The target was the endospore appendages core domain-containing protein from Paenibacillus.

Target sequence: MSGCSCNKGSKDDCCFTCCKEEHMVQDKICSSFVIATGTAARTIFTSVGVDARNFFASGTITYGDGTGTISVQFLLGTTLSGPAILVDPGSTLSFTKTNFNSIQITAASATAETPAQGELCLTPRYRV

Starting nanobody, numbered sequentially like the target: EVQLVESGGGLVQAGGSLRLSCVASGIILELYLIAWYRQPPGNERDWVATIYRERIEYADSVKGRFTVSRDNAKNTLYLQMNSLEPEDTATYYCWDAHYQIWGQGTLVTVSS

The structures and binding effects here are all model predictions, and experiments might show something different.

With R55→K + H98→Y in place, the nanobody was predicted to bind worse than the starting design, which remained the current lead. Its R55 had formed a salt bridge with target D88 and packed against L86, while its H98 had hydrogen-bonded to target Q73 and the T78 backbone and rested on L80. The variant could not be placed reliably, so which interactions suffered was unclear.

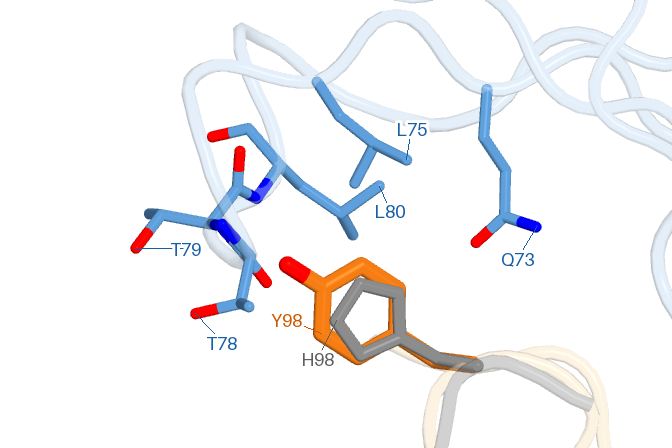
H98→Y overlaid on the earlier pose near target Q73, T78 and L80, with the old side chain gray, the new one orange and target residues blue. Each close-up shows one of several predicted models, with close polar atoms joined by dashes; the text follows the consensus of the predictions, so the two can differ.

The Y32→G + L33→W + Y52→T design, set against the current lead, was a much weaker predicted binder, with no dependable pose. Binder Y32 had covered target L80, and Y52 had lain against A84 and L86, hydrogen-bonding to the A84 backbone. Removing both rings probably cost more than tryptophan could recover at position 33, where leucine had only grazed target S71 and L86.

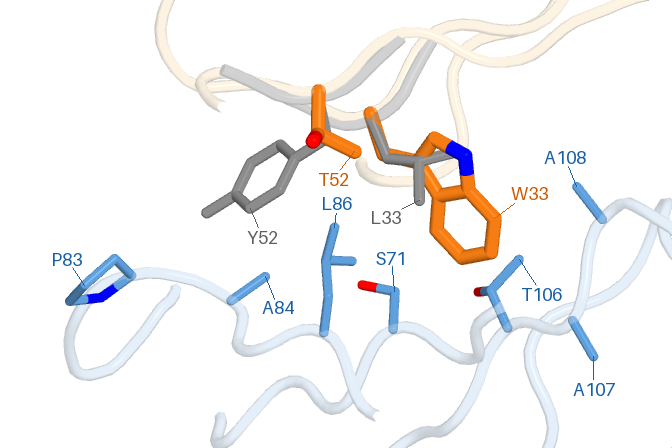
L33→W and Y52→T overlaid on the earlier pose beside target S71, A84 and L86.

L33→W + R53→N + A97→W yielded a far looser binder in the model, again without a settled orientation. Binder R53 had only brushed target P83, but A97 had sat directly against T106. Two added tryptophans may have been too bulky for this strand surface.

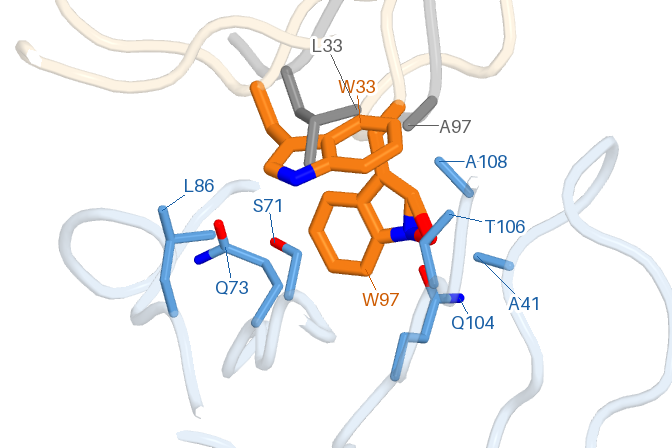
A97→W and L33→W with target S71, Q73, L86 and T106.

Introducing Y32→D + E57→Y brought a steep fall in predicted binding and left the pose uncertain. Aspartate put a charge where the binder had met hydrophobic target L80. Tyrosine removed the E57 carboxylate, which had hydrogen-bonded to both the side chain and backbone of target T69. Either loss could have mattered.

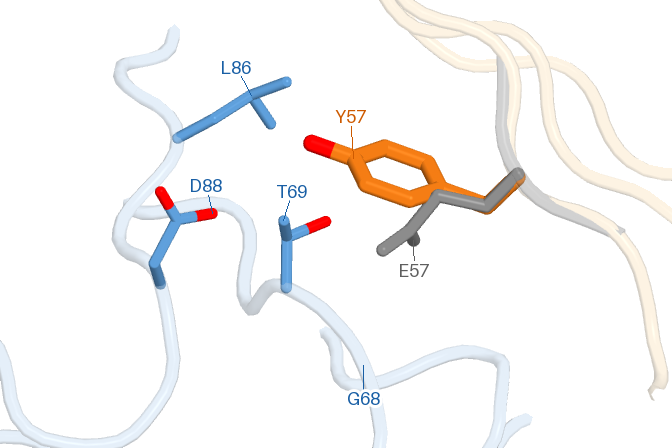
E57→Y overlaid on the earlier pose near target G68 and T69.

T50→I + A97→I gave a design expected to grip much less firmly than the current lead. Binder T50 had scarcely reached target A108, whereas A97 already met T106. No convincing complex emerged, but a branched side chain could have crowded a spot that alanine filled adequately.

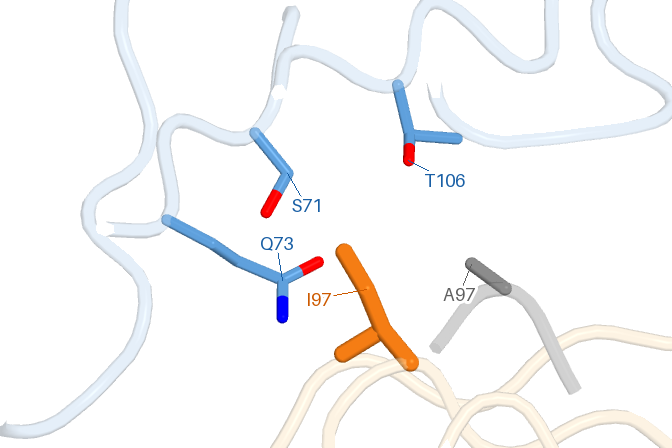
A97→I beside target S71, Q73 and T106.

For R53→H + R55→Q, the computed change in binding was a large decrease, and the pose was unresolved. Both substitutions took positive charge from the binder's CDR2, and glutamine could not reproduce the salt bridge to target D88. Less favorable electrostatics was a possible cause.

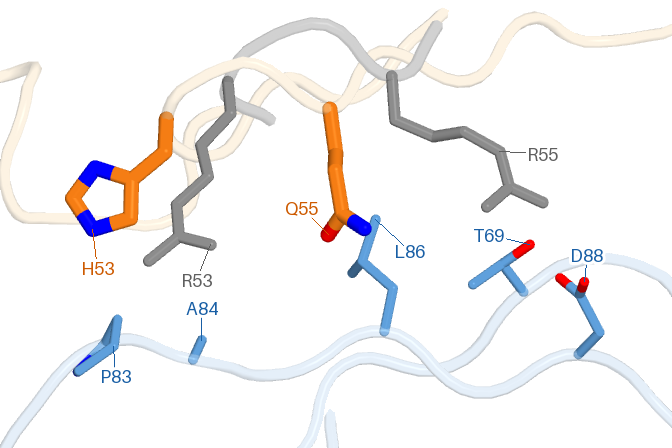
R55→Q and R53→H near target P83, L86 and D88.

Carrying Y32→F + R53→P + E57→D, the binder was predicted to bind far worse and found no clear placement. Phenylalanine kept a ring for target L80 and aspartate kept a carboxylate for T69, so those substitutions looked mild. Proline may have distorted CDR2, although it was never tested alone.

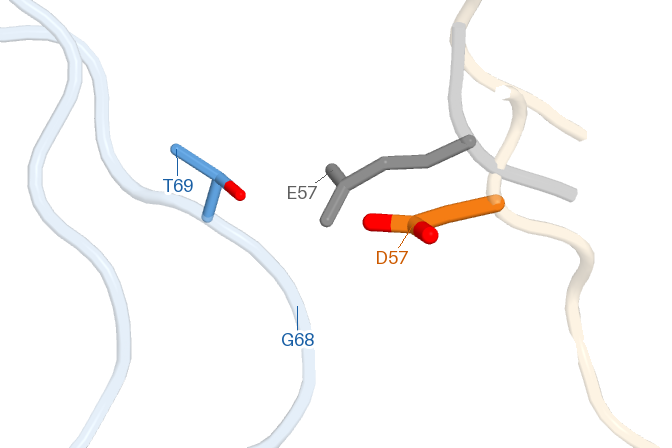
E57→D next to target G68 and T69.

The E57→Y + W95→T design was a much weaker predicted binder than the current lead. Besides giving up the glutamate's hydrogen bonds to target T69, it shrank the binder tryptophan that had spanned target T39 and T106. The pose was unreliable, but threonine would presumably have left that surface uncovered.

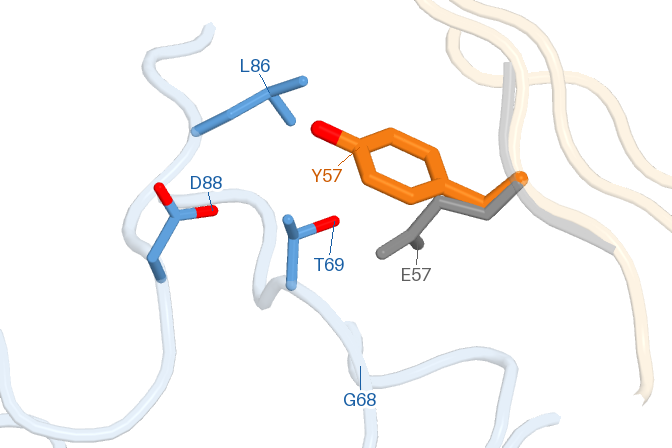
E57→Y overlaid on the earlier pose with target T69, L86 and D88.

L33→Y + I34→M yielded a far tighter binder in the model and became the current lead. Where leucine had only skimmed target S71 and L86, binder Y33 packed against both and extended to T106 and A108. Its flat ring seemed to fill the space over these neighboring strands. Like the isoleucine before it, binder M34 made no persistent target contact. That pointed toward tyrosine, but methionine could have helped by reshaping CDR1, and the two were never separated.

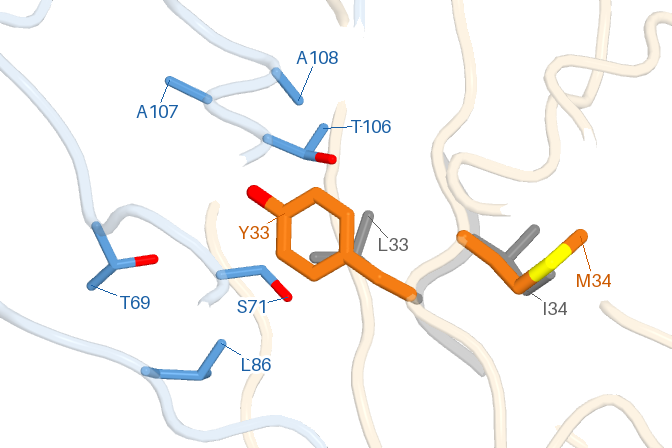
L33→Y and I34→M with target S71, L86, T106 and A108.

Adding R55→K + E57→D + H98→Y to this new lead loosened predicted binding. Binder K55 kept the salt bridge to target D88 and the L86 contact, and also reached T69. The shorter D57 still hydrogen-bonded to target T69 but no longer packed against it. In the current lead, H98 lay against target L75 and L80 and bonded to the T78 backbone; tyrosine lost L75 while adding a bond to the L80 backbone. That extra hydrogen bond perhaps failed to offset the lost packing.

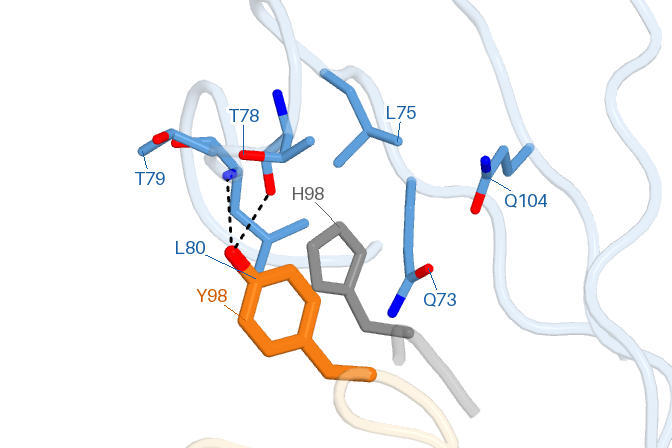
H98→Y among target L75, T78 and L80.

L31→D + Y33→F + Y52→W produced a design expected to hold the target far less firmly, with no trustworthy pose. It placed a charge near target L80, which binder L31 had lightly touched, and stripped the hydroxyl from Y33. Tryptophan also could not be expected to reproduce the hydrogen bond from binder Y52 to the target A84 backbone. Aromatic character alone may not have sufficed.

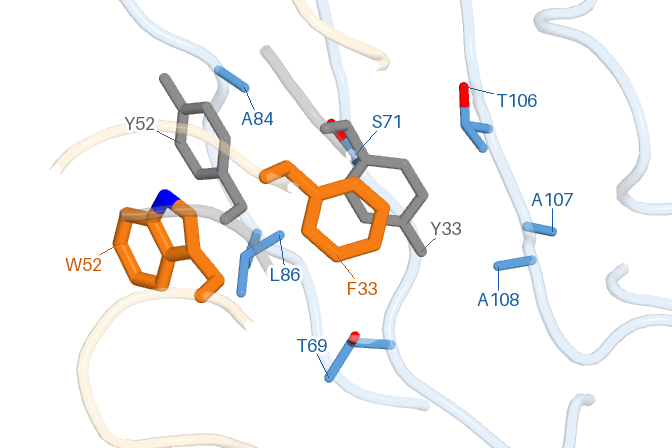
Y33→F and Y52→W near target S71, A84, L86 and T106.

With Y32→L + Y33→Q + H98→V, computed binding dropped sharply and the complex became ill-defined. The binder lost the rings that had covered target L80 and the patch from S71 to A108, as well as the histidine's bond to the T78 backbone. The replacements probably offered too little flat surface.

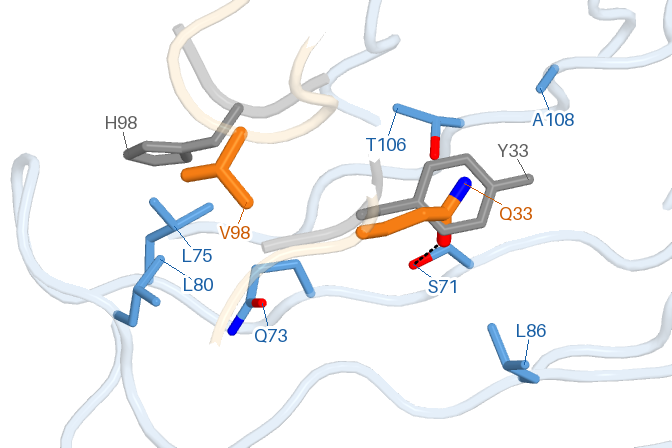
Y33→Q and H98→V with target S71, L75, L80 and L86.

Given A35→E + Y52→E + H98→R, the nanobody was predicted to bind much worse. Each substitution brought a charge to a largely nonpolar part of the target: position 35 near A108, 52 against A84 and L86, and 98 against L75 and L80. No pose was credible, but burying unpaired charges would likely have been costly.

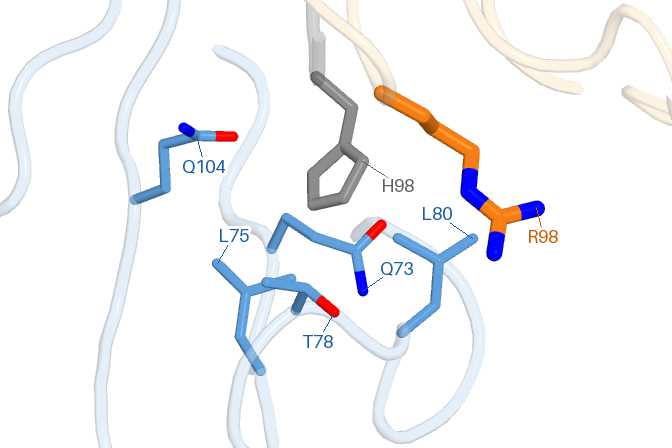
H98→R overlaid on the earlier pose near target Q73, L75 and L80.

Against the current lead, Y33→G + Y52→D + R55→G was a far weaker predicted binder and could not be positioned with confidence. All three original binder side chains had packed against target L86. The substitutions would have stripped away much of that cover, along with the D88 salt bridge.

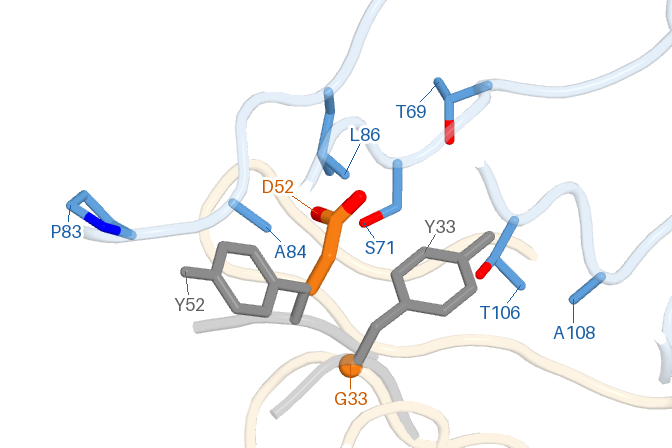
Y33→G and Y52→D overlaid on the earlier pose around target S71, A84 and L86.

Y32→F + A35→G + Y52→R yielded a much looser binder in the model, its orientation undetermined. Glycine removed the methyl group near target A108, and arginine put a flexible, charged chain where binder Y52 had fitted against target A84 and L86. The latter looked most disruptive, though that remained an inference.

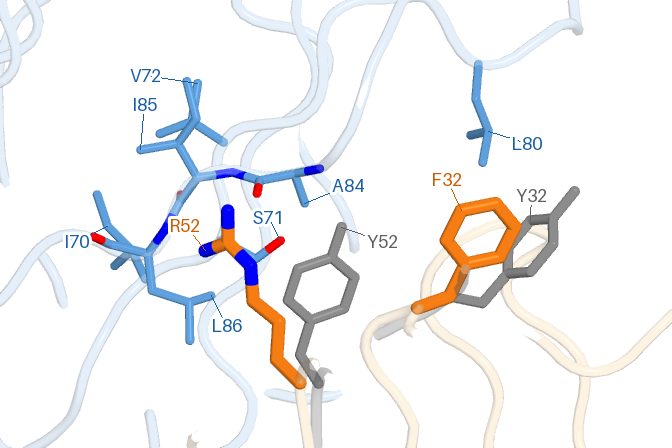
Y52→R and Y32→F overlaid on the earlier pose near target L80, A84 and L86.

Introducing R55→K + H98→L weakened predicted binding. Binder K55 preserved the contacts with target L86 and D88, and L98 still lay against L75 and L80 but lost the hydrogen bond to the T78 backbone. These modest differences did not clearly identify a cause.

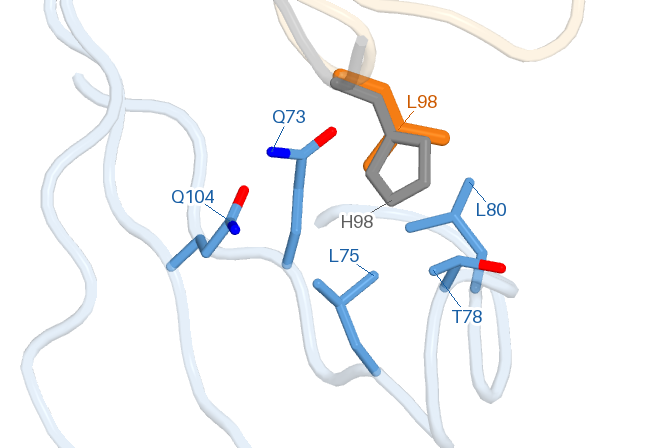
H98→L beside target L75, T78 and L80.

I28→D + E54→S + H98→F gave a design expected to grip about as firmly as the current lead, which was retained. Binder positions 28 and 54 had no lasting target contact before or after. F98 kept the packing against target L75 and L80 without the T78 bond, suggesting that this hydrogen bond was dispensable when a suitable hydrophobic group took over.

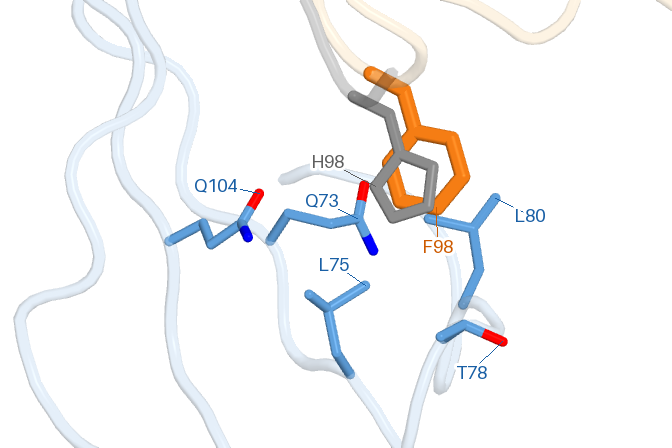
H98→F beside target L75, T78 and L80.

For Y33→F + R53→G + H98→L, the computed effect on binding was a large decrease. Binder F33 held target S71, L86 and A108 but lost T106, hinting that the tyrosine hydroxyl supplied useful reach. L98 met target Q73 and L80 but gave up L75 and the T78 bond, and G53 lost the faint touch on P83. Binder Y37 gained packing against target A108, apparently too little to compensate.

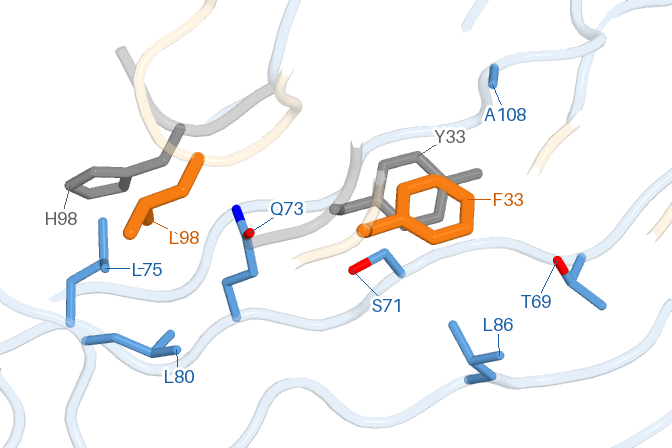
Y33→F and H98→L with target S71, Q73, L80, L86 and A108.

With A35→V + R55→K + H98→I in place, the nanobody was predicted to bind better and became the current lead. Binder V35 packed against target A108, which alanine had hardly reached. I98 gave up the T78 bond but fitted against target Q73 as well as L75 and L80, and binder Y37 gained packing on target G38. K55 kept target L86 but lost the D88 salt bridge, so that bridge seemed inessential here. Since R55→K + H98→L had fared worse, the gain probably came from valine, isoleucine or both.

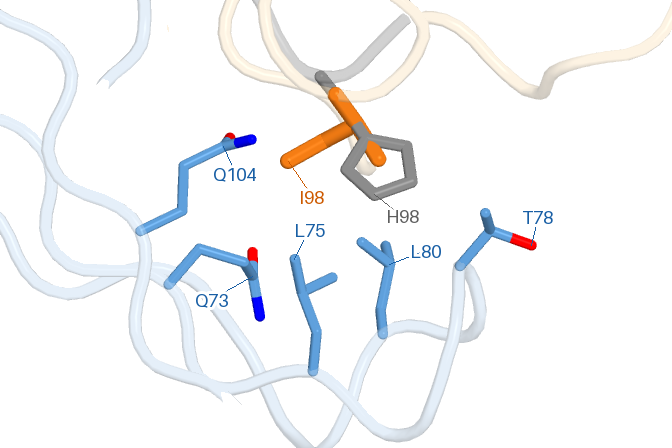
H98→I among target Q73, L75 and L80.

That design was the best overall, carrying L33→Y + I34→M + A35→V + R55→K + H98→I. Its predicted binding was far better than at the start, although the modelled interface was only moderately certain.

Final sequence: EVQLVESGGGLVQAGGSLRLSCVASGIILELYYMVWYRQPPGNERDWVATIYREKIEYADSVKGRFTVSRDNAKNTLYLQMNSLEPEDTATYYCWDAIYQIWGQGTLVTVSS

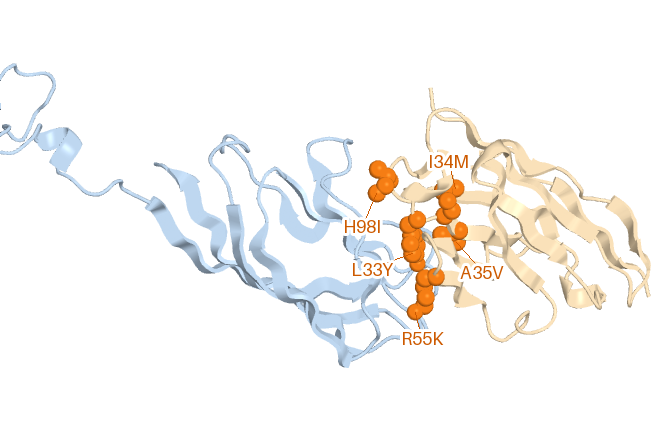
The final complex, with the target pale blue, the binder pale orange and side chains differing from the start shown as orange spheres.

For this target, the predictions favored close, mostly nonpolar packing supported by well-placed hydrogen bonds. The preferred binder had Y33, accompanied by M34, across target S71, L86, T106 and A108, and V35 against A108. Binder Y32 covered target L80, with hydrophobic I98 alongside on Q73, L75 and L80. In CDR2, the favored arrangement was Y52 on target A84 and L86, a long basic side chain at 55 against L86, and E57 bonded to T69. Binder W95 and the small A97 met target T106. Framework Y37, W47 and W102 covered the target loops at G38, T39, A108 and S109, but were never varied.

The predictions disfavored designs that replaced binder Y32, Y52, E57 or W95, enlarged A97, gave up tyrosine at 33 once present, or put charges against the target's leucines and alanines. Because every design combined substitutions, these preferences were firmer for the combinations than for any single position.